# Mutating a minibinder against a Rieske domain-containing protein

The target is a Rieske domain-containing protein from Pirellulaceae.

Target sequence: MSPFFPIANEADLPEHGGRLVVVDEAWIGIFQTPQGIFAIDAMCPHAGANLAKGDVCDGILFCPVHLWRFRLSDGRYLDADMERFNLSTYEVQVVDGAIHVALPKEPKSVRLV

Starting binder sequence: GPPIDFAGLMARMAEEFKEIIPGSPVVREMEENARILEGISDPEEAARIVAKSLVKAYAAAETPENKARVLEVIGDYQRAAP

Folding the sequences together gives this model.
Amino acid sequence: MSPFFPIANEADLPEHGGRLVVVDEAWIGIFQTPQGIFAIDAMCPHAGANLAKGDVCDGILFCPVHLWRFRLSDGRYLDADMERFNLSTYEVQVVDGAIHVALPKEPKSVRLV
Amino acid sequence: GPPIDFAGLMARMAEEFKEIIPGSPVVREMEENARILEGISDPEEAARIVAKSLVKAYAAAETPENKARVLEVIGDYQRAAP
């Protein structure tokens, strides 16, 4: 089981869209929605766009450049049945307003973008 | 390839969306954005304005049928955009 590490605070999240956190060079996008807080791989597999700048509507994340669509809850790519384009997701826990994600080991750097 | 005419694209989309989301303020925003886009020389900035408008249209389409019609326009944009 992967341990949880704090990478952001709830107060860092925008009302709309997400926030990018760079964790040891990995792009993690954190999104606050009516269904909860979700964390996903924020590098769009199409052209490397920052998915944290995308809009969310009905639980669907739209890549801000080419509008590739992903289900936020599980990272599933929605424009075709092509599993290789699914985004990795991270388990999230919120402790005293701090957003923790499950990572295989303690990160050496965490940078809120 | 030739540069994308983002202002013309936005104007054509606004016309299509009058039928799909009639009376929505999103259509008026798209008409205004078409005018704004005439003054934008950065293609990445222009593309982001178009993409944002398309997501707003998707959100404004209240029925599954109308959302599917907006998704067709989004699909066309996905194929045309750089």

All structures and binding outcomes here are computed predictions, and none has been measured in an experiment.

## K52R/Q78H

What does K52R/Q78H do, when binder K52 forms a salt bridge with target D55, and binder Q78 hydrogen-bonds to the target's D79 and L67 backbone?

The variant is expected to be a weaker binder, so the start remains the parent sequence, the best design so far. R52 keeps the salt bridge, while H78 rests against target H66 without glutamine's hydrogen bonds. Their loss is the likelier cause, though the mutations are not tested separately.

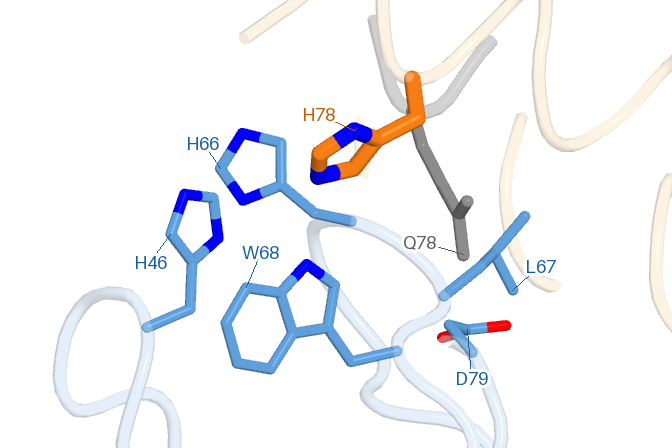
Q78H with target H46, H66, L67, W68 and D79, showing the old side chain in gray, the new one in orange and target residues in blue. In every panel, a dashed line is a polar contact in that particular model; the discussion ignores those that don't recur across predictions.

## Y58V

Binder Y58, in helix 3, lies against target strand residues C57 and F62. How does Y58V fare?

It is expected to be a much weaker binder and is dropped. The variant cannot be placed reliably on the target. Valine is probably too short to cover the hydrophobic surface that the tyrosine ring reaches.

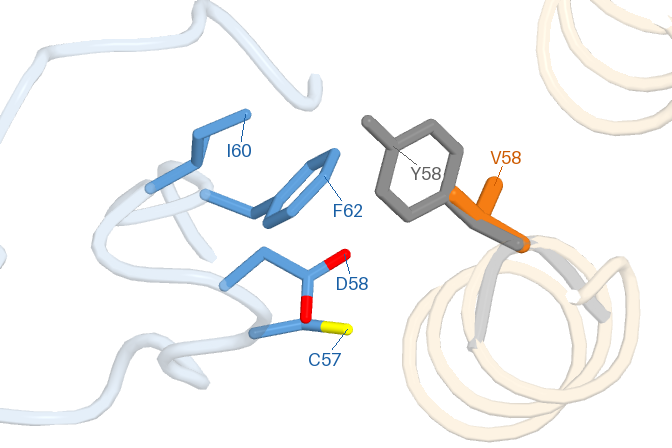
Y58V laid onto the earlier design's pose, with target C57, D58, I60 and F62.

## Y77Q

What happens when Y77Q replaces the binder's helix 4 tyrosine, which leans on target L67?

A much weaker binder is expected, and Y77 stays. No dependable binding arrangement emerges, but a flexible, polar glutamine is plausibly a poor substitute for an aromatic ring beside leucine.

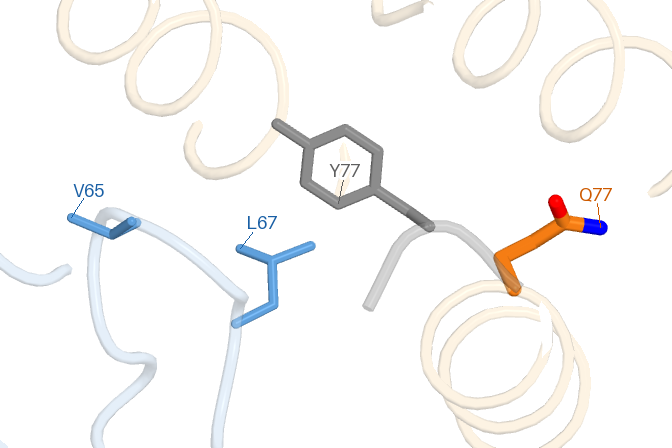
Y77Q with target V65 and L67.

## E62K

Binder E62 sits in a loop with no lasting target contact. What comes of reversing its charge with E62K?

This variant is expected to be a stronger binder and becomes the parent sequence. K62 has no consistent partner either, so contacts do not explain the gain. One possibility is a longer-range attraction to acidic target residues such as D55 and D58.

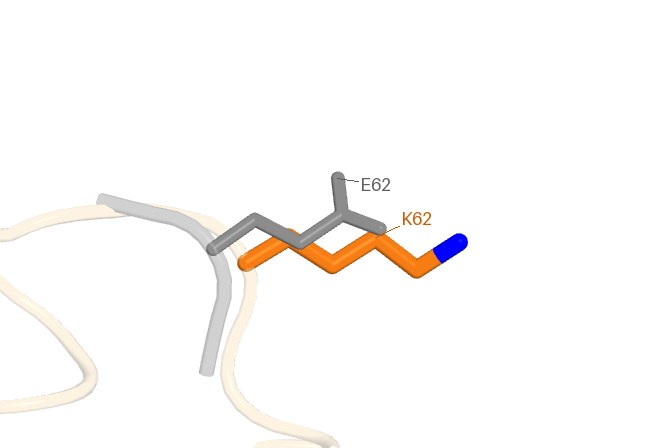
E62K, with no target residue close enough to be drawn.

## A81Y

How does the design respond to A81Y, at a binder loop position that only grazes target H66?

It is expected to be a stronger binder, and A81Y joins E62K in the parent sequence. Y81 settles against target V65 and H66. Binder Q78 gains a hydrogen bond to the H66 backbone but stops packing against target L67, and binder P82 loses its backbone hydrogen bond to H66. The ring's broader coverage of the target loop seems to outweigh these losses.

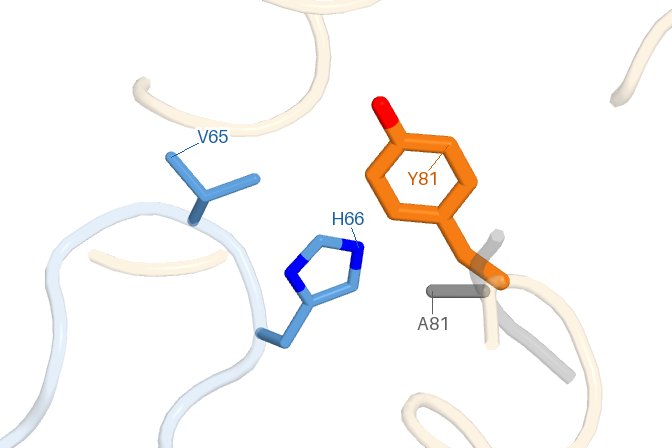
A81Y with target V65 and H66.

## A51V

Binder A51, in helix 3, sits against target L67. What is the effect of A51V?

The result is expected to be a much weaker binder, so alanine is retained. V51 touches target P64 as well as L67, yet more contact need not mean a better fit. A branched side chain may crowd a spot where the helix comes close to the target.

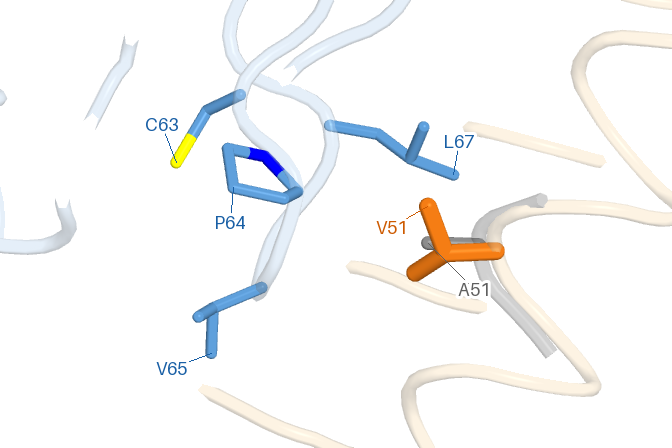
A51V with target C63, P64, V65 and L67.

## V55R

What follows from V55R, where the binder's valine meets the ring of target F62?

This step is expected to give a much weaker binder and is set aside. The binder's placement becomes uncertain. Although acidic target D55 is nearby, a long, charged arginine probably disrupts a compact hydrophobic contact.

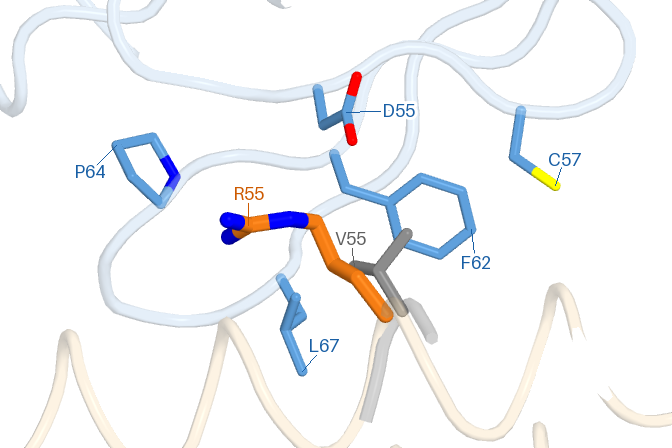
V55R with target D55, C57, F62, P64 and L67.

## L71Y

Binder L71, in helix 4, rests on target R69. How does L71Y compare?

It is expected to bind about as well as the parent sequence, which keeps L71. Y71 contacts target F62, R69 and D79 and hydrogen-bonds to D79 and the L67 backbone, while binder P82 regains its backbone bond to target H66. The cost of removing water from these polar groups may cancel what the new bonds provide.

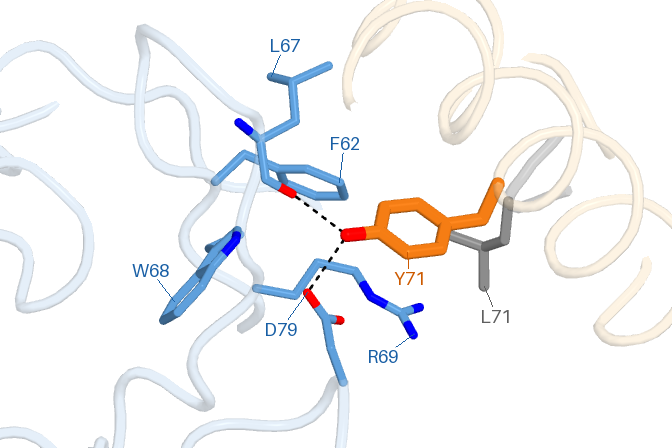
L71Y with target F62, L67, W68, R69 and D79.

## R48V/Y77F

Binder R48 brushes target K53, P64 and V65. Binder Y77 now lies against target H66 and L67 and hydrogen-bonds to the V65 backbone. What does R48V/Y77F bring?

A much weaker binder is expected, and neither mutation is kept. V48 only skims P64. F77 preserves the ring contacts but lacks the hydroxyl needed for the hydrogen bond. That loss is a plausible cause, though V48 may contribute.

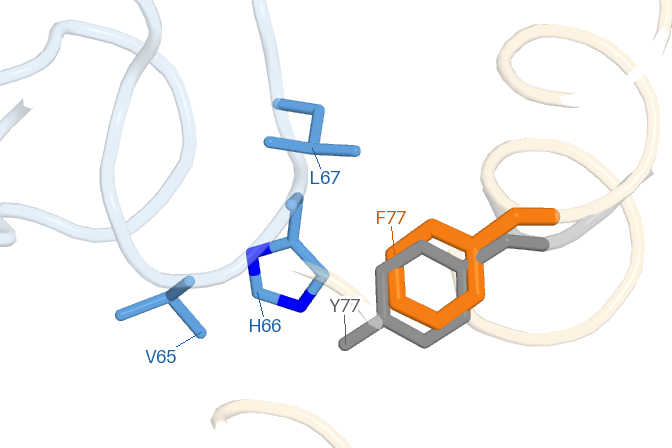
Y77F with target V65, H66 and L67.

## A59E/Y77F

What about A59E/Y77F, which pairs the same tyrosine mutation with one at binder A59, a helix 3 residue in faint contact with target C57?

This pair is also expected to be a much weaker binder and is discarded. E59 presses against C57, and F77 again loses the bond to the target's V65 backbone. The shared mutation points to the tyrosine hydroxyl, although Y77F is never tried alone.

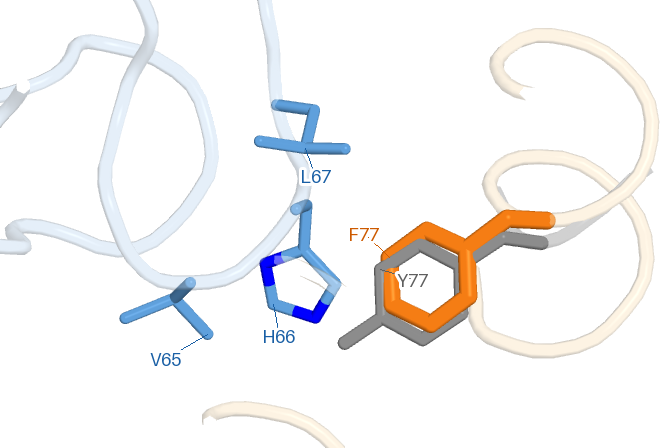
Y77F with target V65, H66 and L67.

## F17V/R48M

Binder F17, in helix 1, has no persistent target contact, and R48, in helix 3, only brushes target K53, P64 and V65. How does F17V/R48M turn out?

The variant is expected to be a stronger binder, and both mutations enter the parent sequence. M48 nestles against K53 and P64, while V17 stays out of regular contact. Methionine may suit the proline ring and lysine's hydrocarbon stem while removing a positive charge near K53, but an indirect effect of F17V cannot be excluded.

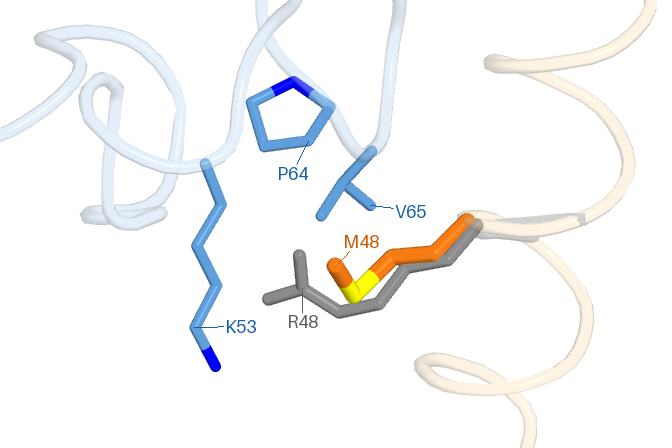
R48M with target K53, P64 and V65.

## A47F

What does A47F do at a binder helix 3 position that lightly touches target P64 and V65?

It is expected to make a much weaker binder, so A47 remains. F47 lies against V65, but binder V55 loses contact with target D55, and binder Y81 with target H66. The bulky ring may wedge the two surfaces out of alignment.

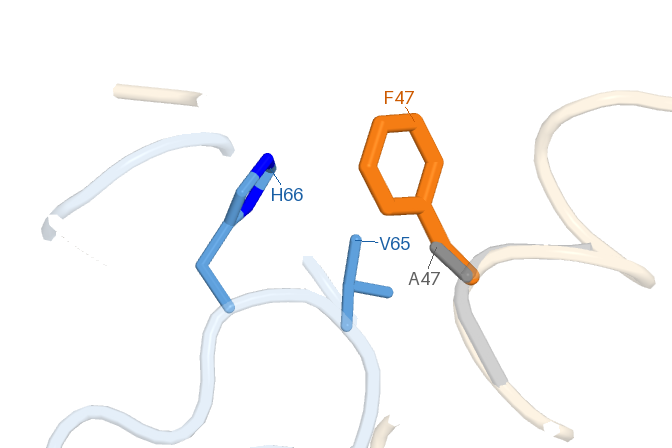
A47F with target V65 and H66.

## A59G

Binder A59 only just reaches target C57. What happens when A59G removes its methyl group?

The variant is expected to be neither a stronger nor a weaker binder, and the parent sequence stands. G59 keeps a marginal contact with C57, suggesting that the methyl adds little.

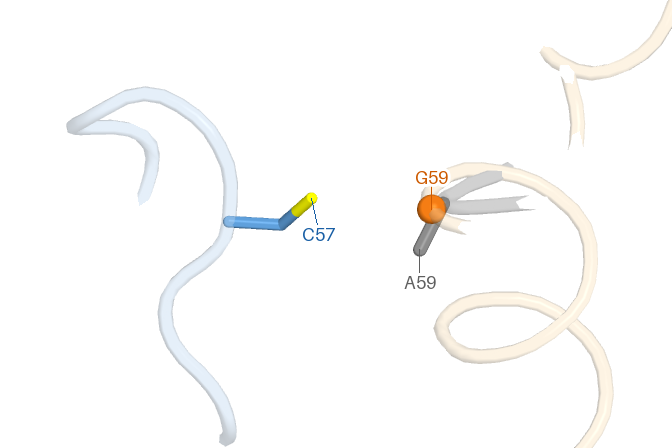
A59G with target C57.

## K52N/K67N

Binder K52, in helix 3, and K67, in helix 4, form salt bridges with target D55 and D58, respectively. Where does K52N/K67N lead?

The expectation is a much weaker binder, and both lysines stay. The modelled complex is too uncertain to show new contacts. Short, neutral asparagines cannot form salt bridges, which probably explains the drop, though each lysine's share is unknown.

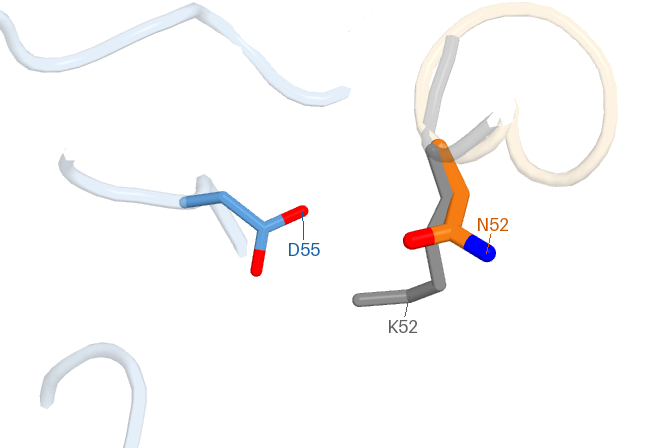
K52N laid onto the earlier design's pose, with target D55.

## L71F

How does L71F fare in place of the binder leucine that rests on target R69?

It is expected to be a weaker binder and is not carried forward. F71 still contacts R69, without the hydrogen bonds that tyrosine makes here. A ring may fit less comfortably than leucine, with tyrosine's extra interactions making up the difference.

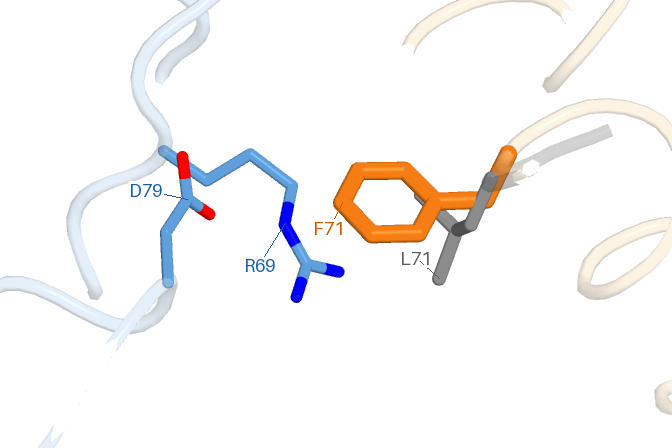
L71F with target R69 and D79.

## L54A/Q78M

Binder L54, in helix 3, touches target L67, while binder Q78 hydrogen-bonds to the target's D79 and its H66 and L67 backbone. What results from L54A/Q78M?

This step is expected to yield a much weaker binder, leaving the parent sequence unchanged. No reliable placement is found. Alanine shrinks the hydrophobic cover of L67 and methionine lacks glutamine's amide, so either or both may be responsible.

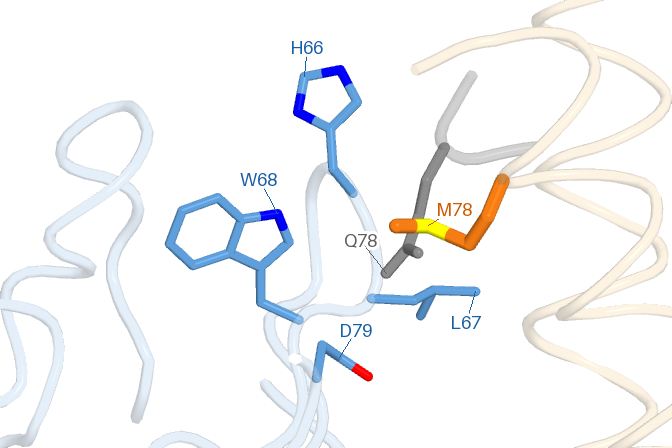
Q78M with target H66, L67, W68 and D79.

## F17V/R48M/E62K/A81Y

The best design overall carries F17V/R48M/E62K/A81Y and is expected to be a much stronger binder than the start, with a confidently predicted interface.

Final binder sequence: GPPIDFAGLMARMAEEVKEIIPGSPVVREMEENARILEGISDPEEAAMIVAKSLVKAYAAAKTPENKARVLEVIGDYQRAYP

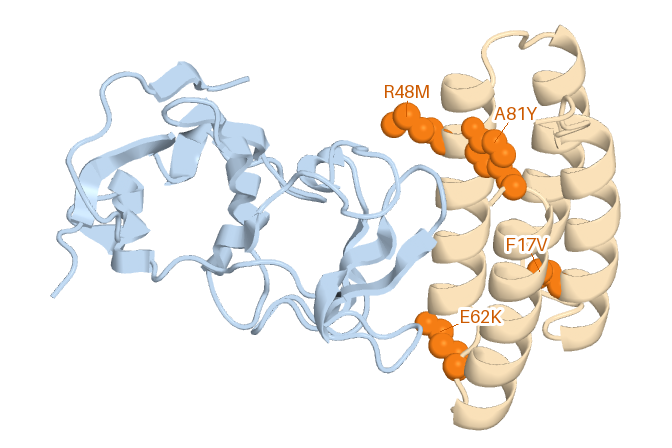
The whole final complex, with the target in pale blue, the binder in pale orange and side chains that differ from the start as orange spheres.

What does this target want from a binder?

The predictions favor hydrophobic cover from helices 3 and 4. Binder A51, L54, I74 and Y77 surround target L67, while compact V55 and aromatic Y58 cover target F62. Leucine suffices at binder position 71, against target R69.

They also appear to favor specific polar partners, although this evidence comes from paired mutations. The binder's Y77 hydroxyl and Q78 amide bond to the target backbone from V65 to L67, Q78 also reaches target D79, and binder K52 and K67 pair with target D55 and D58.

At the edges, the predictions favor tyrosine at binder position 81 and, together with F17V, methionine at 48. Lysine at 62 is favored without a direct contact.

They argue against enlarging binder A47 or A51, putting arginine at 55 or phenylalanine at 71, giving up the rings at 58 and 77, or stripping away the polar partners. Extra contacts seem to help only where they leave the core fit undisturbed.